An antibody Fv against a PemK-like protein from Mucilaginibacter

The target is a PemK-like protein from the bacterium Mucilaginibacter, and the sequence used here may represent one domain of it. The binder is an antibody Fv with two chains, VH and VL. All structures are computed, and every outcome reflects how a structure prediction model rates the interface rather than a measurement.

Target sequence: MNIRQRDIIEIAFYTGKKPEAHPAIVVSTDAIYEIEGFFCAILLSTKNIFPEFTYEVKPEMINSPRNQRTGYAVCHMVQQFYPEDVITRTGASLKTETFLKVIAKVQAVVFGIGE

Starting Fv: VH: EVQLQQSGPELVKPGASVKMSCKASGYTLRNDFIHWVKQKPGQGLEWIGYIRLYYGSTKYNEKFKGKATLTSDKSSSTAYMELSSLTSEDSAVYYCARNRLMQYWGQGTLVTVSA VL: DIVMTQSPATLSVTPGDRVSLSCRASQSDIQVLHWYRQKSHESPRLLIKYTKFLLSGIPSRFSGSGSGSDFTLSINSVEPEDVGVYYCQNNHLFIYTFGSGTKLEIK

Predicted starting complex, target first:
């Protein structure tokens, strides 16, 4: 099964001693996954601990078969994952317009580009 | 369908070498791992090492360095394990397993070392 | 060198029993732990990844828990098809270690 850019998935992630199924937004291109077999994602958190580095994602910004809560894309923490790290395939994805704004935030806070 | 097909059983003499194969079917990712695992009759599982099928890079259990040699042929999606200087302690079933979590397993190759 | 010790070595049960299989690591702070089952004359099968997440097709009677050095696989109502040898497995810095195994059998 393919992991695609803009997908919202749940990954195994340790925030302490125990793993949690944590929502994440796939930010890498499909080509990286198809060629290398990994993908890059940022977490989608319900807590806004570092507001200067996050982008608010409201439910209307998501194509989802389930209700979603407002979340915060943690744009300064881009991480590499493998398909076996995926716990749940939600079927949800970030709408394209919102995804582009999230990527602009990543560019600004990680690379200092555009702001 | 079986994703990993291993070569048939081997009956070999002490002091000889044996080379067995593990052919991966389906889509091959560049970061595919092929693990090798030993199981003596009536005993548990012992990790030997892995090879990254595309890149050819390896990692070994220290116990098997000098005993096992892992190679691959990416054009045929086939991994190989060679066992050298065989003794009766090498009589076992040898499995290959695919991906970082060993989610997909071959059927095993029985090696019998007999004088 | 991490050693994973499973207990008991053999567990004989009656269908319907609630069982727990223990896996203890020689080191603390184990984060990556998986569970496999090997039925007689079969290859191992991955049941639970990352301590507690069931693979697709694994019945909900299975669960996993634990942290640090102590991990548990539980079956809340054993069925005859659950017989086999259960192995825990750790991956630490790309070194993979299987536990000693627990054989589950029906009385």
């Amino acid at each position: 099964m393919n992991i695609r850019q803009r997908d919202i998935i749940e990954i195994a992630f340790y925030t302490g001693k125990k793993p949690e199924a944590h929502p994440a937004i796939v930010v890498s291109t499909d080509a990286i996954y198809e060629i290398e077999g990994f993908f890059c994602a940022i977490l989608l958190s319900t807590k806004n601990i570092f507001p200067e580095f996050t982008y608010e994602v409201k439910p209307e910004m998501i194509n989802s078969p389930r209700n979603q809560r407002t979340g915060y894309a943690v744009c300064h923490m881009v991480q590499q994952f493998y398909p076996e790290d995926v716990i749940t395939r939600t079927g949800a994805s970030l709408k394209t317009e919102t995804f582009l704004k999230v990527i602009a935030k990543v560019q600004a806070v990680v690379f200092g580009i555009g702001e | 369908e079986v994703q990993l097909q291993q070569s048939g059983p081997e009956l070999v003499k002490p002091g000889a070498s044996v080379k067995m194969s593990c052919k991966a079917s389906g889509y091959t990712l560049r970061n595919d791992f092929i693990h090798w695992v030993k199981q003596k009759p009536g005993q548990g599982l012992e990790w030997i090492g892995y090879i990254r099928l595309y890149y050819g890079s390896t990692k070994y259990n220290e116990k098997f360095k000098g005993k096992a040699t892992l190679t691959s042929d990416k054009s045929s999606s086939t991994a190989y394990m060679e066992l050298s200087s065989l003794t009766s302690e090498d009589s076992a079933v040898y499995y290959c397993a695919r991906n970082r979590l060993m989610q997909y397993w071959g059927q095993g190759t029985l090696v019998t070392v007999s004088a | 060198d991490i050693v994973m010790t499973q207990s008991p070595a053999t567990l004989s049960v009656t269908p319907g029993d609630r069982v727990s299989l223990s896996c203890r690591a020689s080191q603390s702070d184990i984060q990556v732990l998986h569970w496999y089952r090997q039925k007689s004359h079969e290859s191992p099968r991955l049941l639970i990844k990352y301590t507690k997440f069931l693979l697709s097709g694994i019945p909900s009677r299975f669960s996993g828990s634990g942290s640090g050095s102590d991990f548990t696989l539980s079956i809340n109502s054993v069925e005859p098809e659950d017989v086999g040898v259960y192995y825990c497995q750790n991956n630490h810095l790309f070194i993979y270690t299987f536990g000693s195994g627990t054989k589950l059998e029906i009385k």

The site includes two acidic helical segments, Tyr33 to Glu36 and Glu84 to Asp85, with the adjoining loop residues Gly37, Phe38, Tyr82, Val86 and Ile87. Strands contribute Ala12, Tyr14 and Pro19 to Ala21. In the starting model, VH CDR-H1 lies along Ile35 to Gly37, CDR-H3 meets Tyr82, Glu84 and Asp85, and VL covers the strands.

Antibody residues are labelled VH or VL and numbered sequentially along each chain, and residues without a chain label belong to the target. Each mutant is built on, and compared with, the parent sequence, meaning the best design up to that point.

The VH p.Asn31Gly mutant scores below the starting Fv. In CDR-H1, VH Asn31 hydrogen bonds to the side chain and backbone of Glu36, while the mutant cannot be placed reliably on the target. Glycine removes the polar side chain and makes the backbone more flexible, and either could loosen the loop's hold.

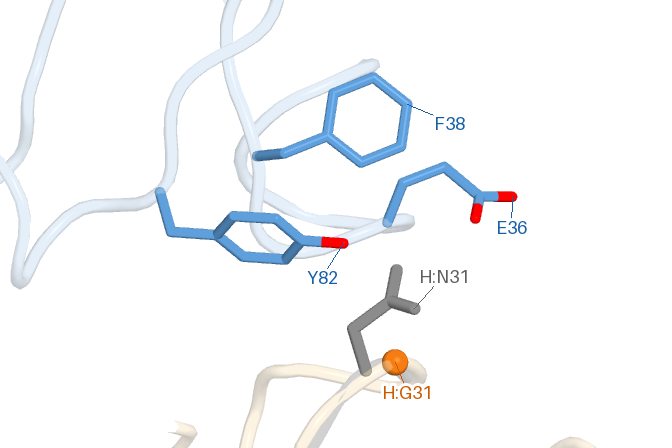
VH p.Asn31Gly is shown near target Glu36, Phe38 and Tyr82, with the old side chain gray, the new one orange and target residues blue. Each close-up shows one of several predicted models, with close polar atoms joined by dashes; the discussion ignores those that don't recur across predictions.

VH p.Arg100Lys is predicted to stabilize the complex greatly. Like the arginine, this CDR-H3 lysine rests against Tyr82 and Glu84, hydrogen bonds to Glu84 through its backbone and forms a salt bridge with Asp85. Elsewhere, VH Leu29 gains contact with Tyr33 and Pro83, and VH Phe33 with Tyr82, while VH Arg30 and VH Asn31 lose their main-chain bonds to Ile35 and Glu36. The smaller cationic group may let VH settle more closely without giving up the charge pairing. This mutant becomes the parent sequence.

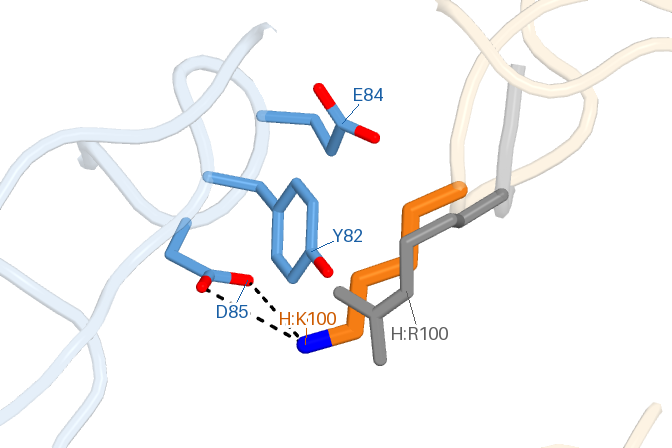
VH p.Arg100Lys is shown with target Tyr82, Glu84 and Asp85.

With VH p.Asn99Asp, the modelled interaction gets much weaker. VH Asn99 lies against Glu84 in the parent, and the mutant has no dependable binding geometry. Because aspartate is nearly the same shape as asparagine, repulsion between neighbouring carboxylates is the likely cause.

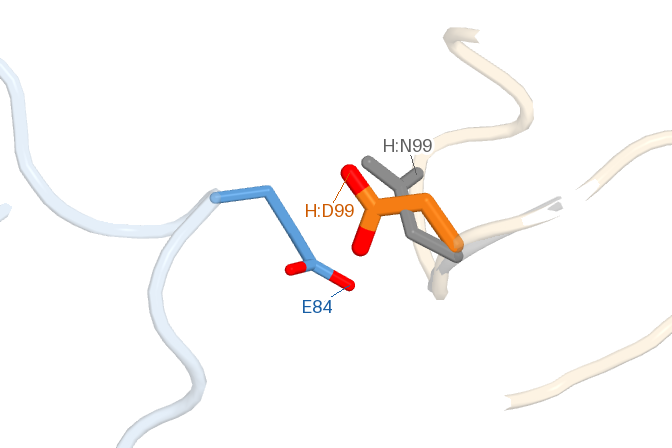
VH p.Asn99Asp is overlaid on the parent pose beside target Glu84.

A mutant combining VH p.Tyr27Asp, VH p.Phe33Tyr, VL p.Tyr50Glu and VL p.Thr51Asp scores far below the parent, and its placement is uncertain. In the parent, VH Tyr27 contacts Met1, VH Phe33 meets Tyr82 and VL Thr51 meets Pro19. VL Tyr50 lies against Ala12, Tyr14 and Asp85 and hydrogen bonds to that aspartate. Adding acids against an acidic site is plausibly unfavorable, especially near Asp85, but the edits cannot be judged separately.

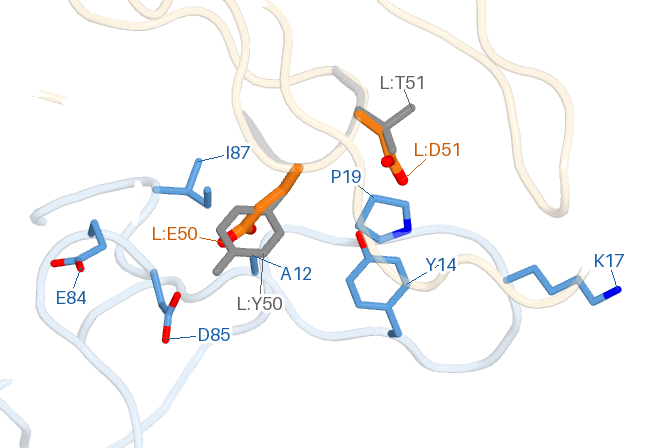
VL p.Tyr50Glu and VL p.Thr51Asp are overlaid on the parent pose near target Ala12, Tyr14, Pro19 and Asp85.

VH p.Leu29Met is predicted to be tolerated, with no real gain. Methionine keeps the leucine's contacts with Tyr33 and Gly37 but loses Pro83, and the CDR-H1 main-chain bonds to Ile35 and Glu36 return. These changes appear to balance, and the parent retains leucine.

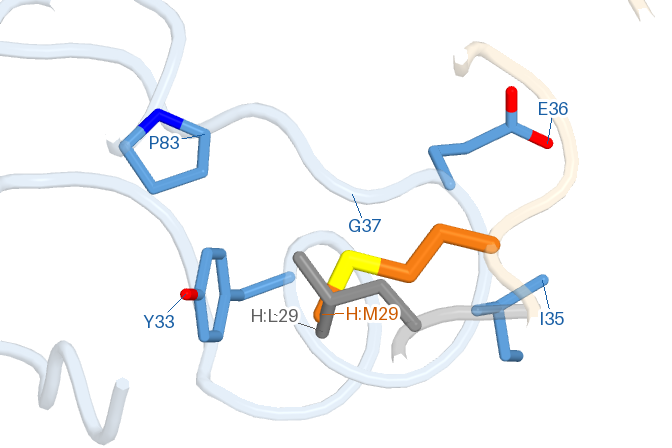
VH p.Leu29Met is shown with target Tyr33, Gly37 and Pro83.

VH p.Leu101Tyr is predicted to be severely damaging. The leucine sits against Glu84, and with tyrosine the model finds no convincing arrangement of the complex. A larger, more rigid side chain may not fit where CDR-H3 meets this helix.

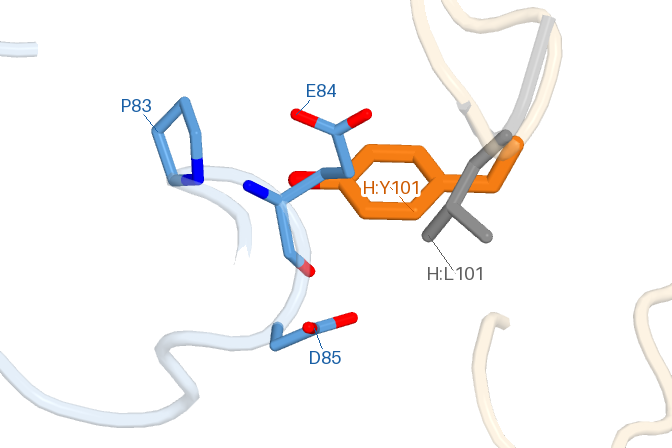
VH p.Leu101Tyr is overlaid on the parent pose beside target Pro83, Glu84 and Asp85.

Together, VH p.Tyr27Trp, VH p.Arg52Ala, VL p.Ile30Leu and VL p.Phe53Tyr are predicted to destabilize the complex greatly. Besides the VH Tyr27 contact with Met1, the parent has VH Arg52 grazing Glu36 and Tyr82, VL Ile30 against Tyr14 and Lys17, and VL Phe53 across Pro19, Glu20, Ala21 and Ile87. The mutant docks too uncertainly to show whether the lost positive charge, the altered shapes or the added hydroxyl matters most.

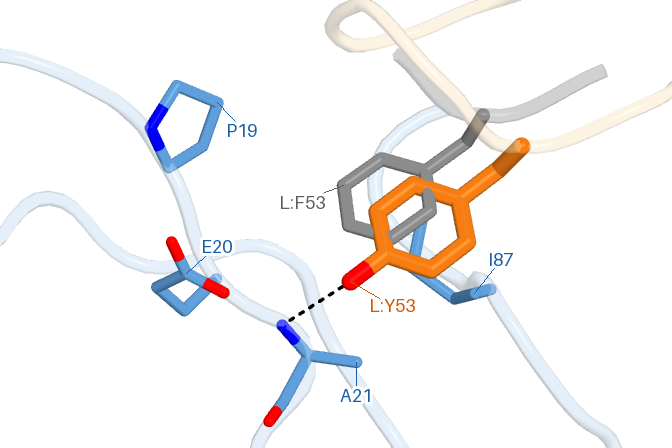
VL p.Phe53Tyr is shown with target Pro19, Glu20, Ala21 and Ile87.

The modelled interaction gets weaker with VL p.Ser28Trp. In CDR-L1, the backbone of VL Ser28 hydrogen bonds to Lys17, whereas the tryptophan makes no consistent contact with the target. Its bulk may shift the loop enough to break that bond while adding no packing in return.

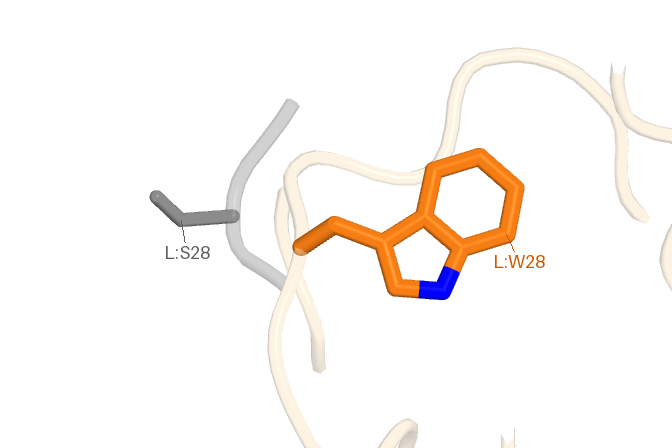
VL p.Ser28Trp is shown with no target residue close enough to be drawn.

The VH p.Lys100Trp mutant scores far below the parent and has no reliable docked position. Tryptophan cannot replace the lysine's salt bridge with Asp85, and its broad ring may crowd Tyr82 and Glu84. Since arginine also scores below lysine, both charge and slimness seem to matter here.

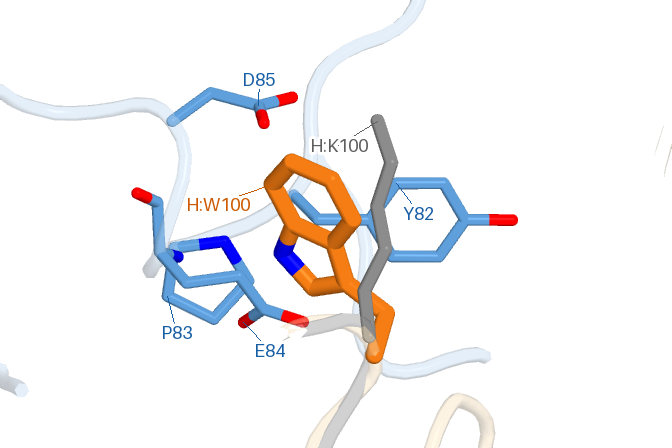
VH p.Lys100Trp is overlaid on the parent pose among target Tyr82, Pro83, Glu84 and Asp85.

The combination of VH p.Asn31Arg, VH p.Lys100Pro, VH p.Leu101Val and VL p.Val32Ala is predicted to be highly damaging. The parent residues contact Glu36, the Tyr82 to Asp85 stretch, Glu84 and Tyr14, respectively, and the mutant's orientation is unresolved. Proline lacks both a positive charge and a backbone NH, which makes it a reasonable suspect, although the other edits may contribute.

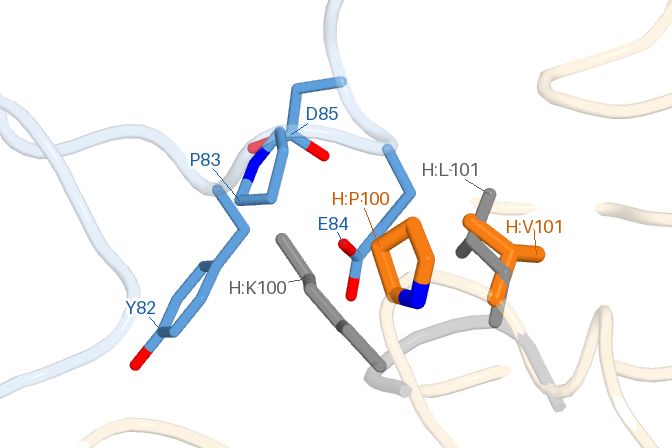
VH p.Lys100Pro and VH p.Leu101Val are overlaid on the parent pose near target Tyr82, Glu84 and Asp85.

With VH p.Tyr27Glu, VH p.Asn31Asp, VH p.Phe33Leu and VL p.Val32Ser, the modelled interaction gets far weaker, and no trustworthy complex emerges. The edits place an acid beside Glu36, remove the rings that meet Met1 and Tyr82, and make the side chain facing Tyr14 small and polar. Repulsion and lost packing could both be involved.

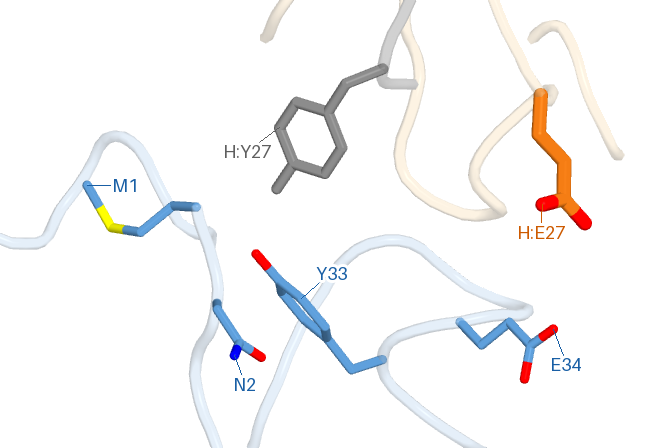
VH p.Tyr27Glu is overlaid on the parent pose near target Met1, Asn2, Tyr33 and Glu34.

VL p.Tyr50Met is predicted to destabilize the complex sharply, leaving its geometry in doubt. This CDR-L2 tyrosine spans Ala12, Tyr14 and Asp85, and methionine supplies neither its flat ring nor the hydroxyl that can bond to Asp85. Hydrophobic character alone appears insufficient at this position.

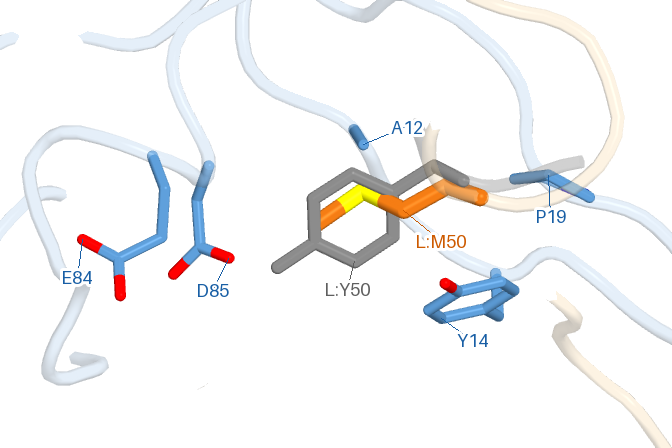
VL p.Tyr50Met is shown with target Ala12, Tyr14 and Asp85.

A mutant carrying VH p.Tyr27Phe, VH p.Arg52Phe, VL p.Leu33Ile and VL p.Thr51Ile scores far below the parent. It removes the hydroxyl near Met1 and the positive charge near Glu36, reshapes a residue that only brushes Tyr14, and puts a larger nonpolar group by Pro19. The model cannot position it with confidence, and the parent's contacts single out no cause.

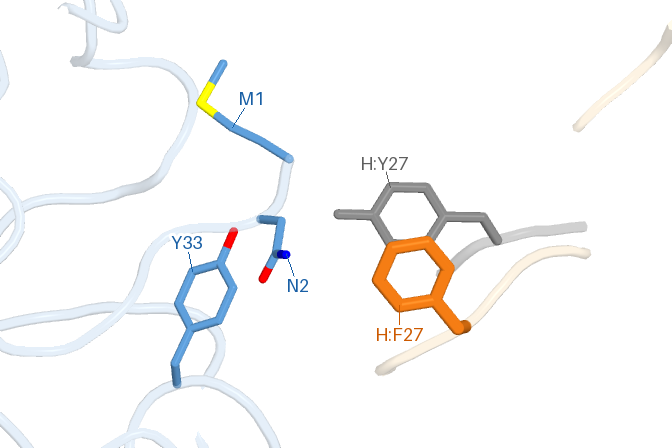
VH p.Tyr27Phe is overlaid on the parent pose near target Met1, Asn2 and Tyr33.

VH p.Leu29Phe, VH p.Asn99Gly, VH p.Lys100Arg and VL p.Lys52Ser are jointly predicted to be damaging. The phenylalanine exchanges Pro83 for Glu36, the glycine scarcely reaches Glu84, the arginine makes no salt bridge with Asp85 here, and the serine loses a hydrogen bond to the Pro19 backbone. Several contacts vanish elsewhere, including VH Phe33 with Tyr82, while others appear, including VH Gln103 with Glu84. The result agrees with the earlier preference for VH Lys100 and does not show how phenylalanine would fare alone.

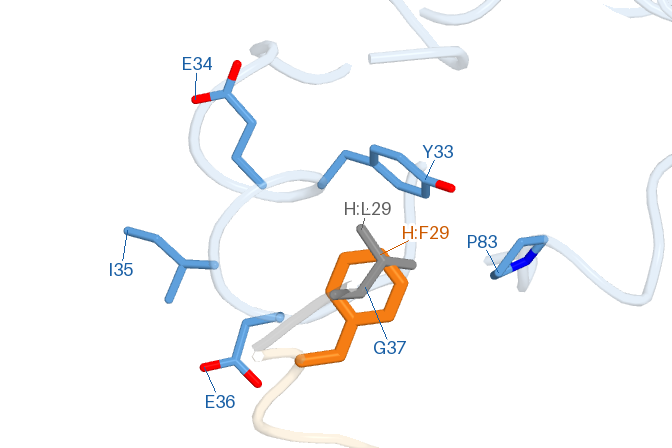
VH p.Leu29Phe is shown with target Tyr33, Glu36, Gly37 and Pro83.

VH p.Leu29Tyr is predicted to be advantageous. Where leucine touches Tyr33, Gly37 and Pro83, tyrosine lies along Glu34, Glu36 and Gly37, and the CDR-H1 main-chain bonds to Ile35 and Glu36 re-form. Methionine restores those bonds without improvement, so the gain may come from how the polar-tipped ring fits the end of this acidic helix. The mutant becomes the parent sequence.

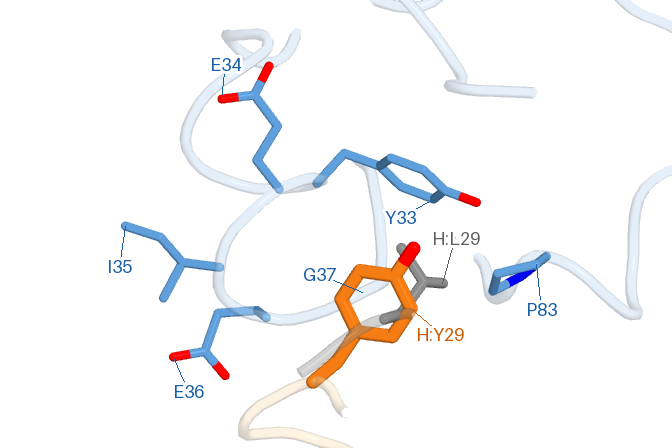
VH p.Leu29Tyr is shown with target Glu34, Glu36 and Gly37 and nearby Tyr33 and Pro83.

The VH p.Asn31Ser mutant scores level with this parent. Serine preserves the main-chain bond to Glu36 and the contact with Phe38, and hydrogen bonds to the Glu36 side chain. VH Arg52 gains a bond to Tyr82, while VL Ser67 loses touch with Lys18. Unlike glycine, a small polar side chain seems an adequate substitute, but the parent stays unchanged.

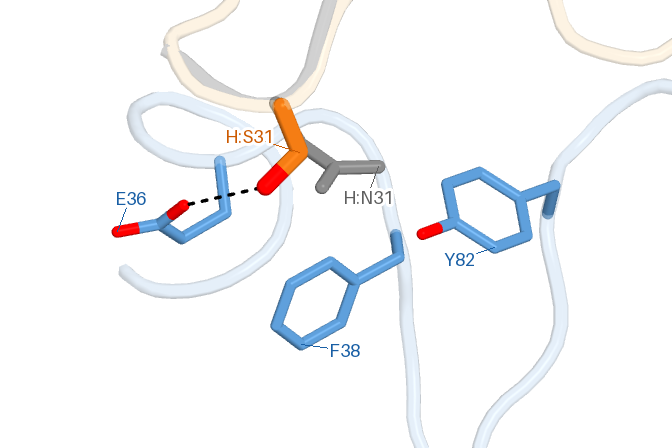
VH p.Asn31Ser is shown with target Glu36, Phe38 and Tyr82.

VH p.Asn99Ser is predicted to be tolerated, scoring about the same as the parent. Asparagine now makes only glancing contact with Glu84, whereas serine hydrogen bonds to it, as does the backbone of VH Leu101. A neutral donor should suit this carboxylate better than aspartate does, yet the new bonds bring no clear gain and the edit is not retained.

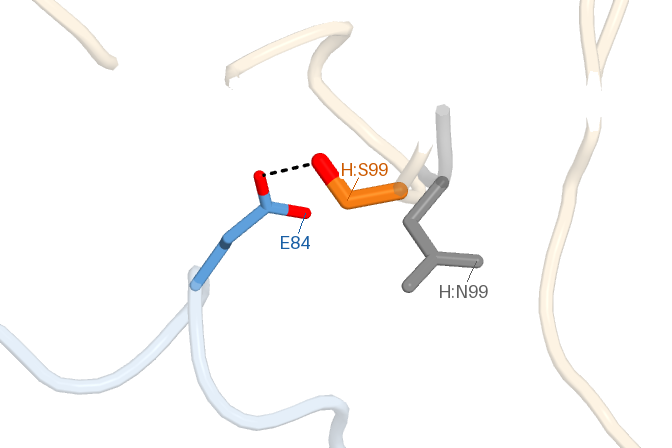
VH p.Asn99Ser is shown beside target Glu84.

With VH p.Asn31Ser, VH p.Asp32Glu, VH p.Asn99Ser and VL p.Gln31Ile together, the modelled interaction gets stronger. VH Ser31 bonds to the Glu36 backbone and touches Phe38, and VH Ser99 bonds to Glu84. VH Glu32 loses the aspartate's faint contact with Glu36, and VL Ile31, like the glutamine, only skims Tyr14. Further hydrogen bonds join VH Arg52 to Tyr82, and VH Gln103 and the VH Leu101 backbone to Glu84. This richer network may explain the gain, but neither serine helps alone and no single edit can take the credit. All four are carried forward.

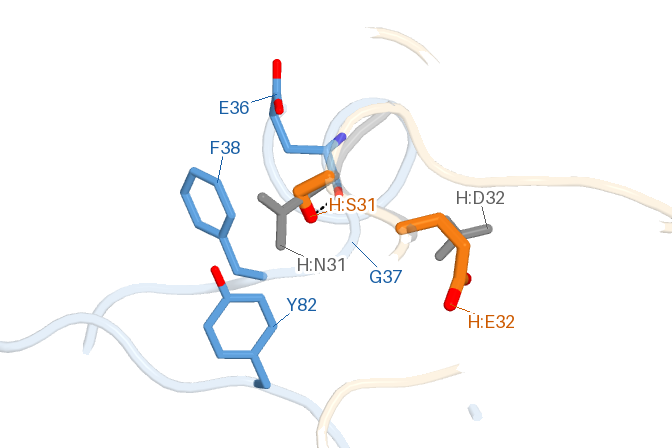
VH p.Asn31Ser and VH p.Asp32Glu are shown near target Glu36, Gly37, Phe38 and Tyr82.

This mutant is the best design overall. It scores far above the starting Fv and has a confidently modelled interface. It carries VH p.Leu29Tyr, VH p.Asn31Ser, VH p.Asp32Glu, VH p.Asn99Ser, VH p.Arg100Lys and VL p.Gln31Ile.

Final Fv: VH: EVQLQQSGPELVKPGASVKMSCKASGYTYRSEFIHWVKQKPGQGLEWIGYIRLYYGSTKYNEKFKGKATLTSDKSSSTAYMELSSLTSEDSAVYYCARSKLMQYWGQGTLVTVSA VL: DIVMTQSPATLSVTPGDRVSLSCRASQSDIIVLHWYRQKSHESPRLLIKYTKFLLSGIPSRFSGSGSGSDFTLSINSVEPEDVGVYYCQNNHLFIYTFGSGTKLEIK

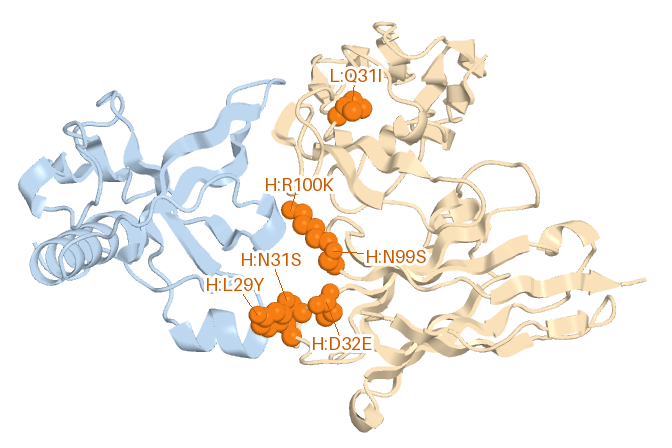
The final complex is shown with the target pale blue, the Fv pale orange and side chains that differ from the start as orange spheres.

The predictions favor a binder that meets Glu84 and Asp85 with a slender cation and neutral hydrogen-bond donors. That means lysine at VH 100, serine or asparagine at VH 99, leucine rather than tyrosine at VH 101, and tyrosine at VL 50. Along Glu34 to Phe38, they favor tyrosine at VH 29 and a small neutral polar residue at VH 31, with the CDR-H1 backbone bonded to the target's. VH Phe33 against Tyr82 and VL Phe53 against Ala21 and Ile87 supply aromatic packing in the final model, though neither is tested alone. The changes to avoid are an acid at VH 99, glycine at VH 31, bulky rings at VH 100, VH 101 or VL 28, and loss of the tyrosine that faces Asp85.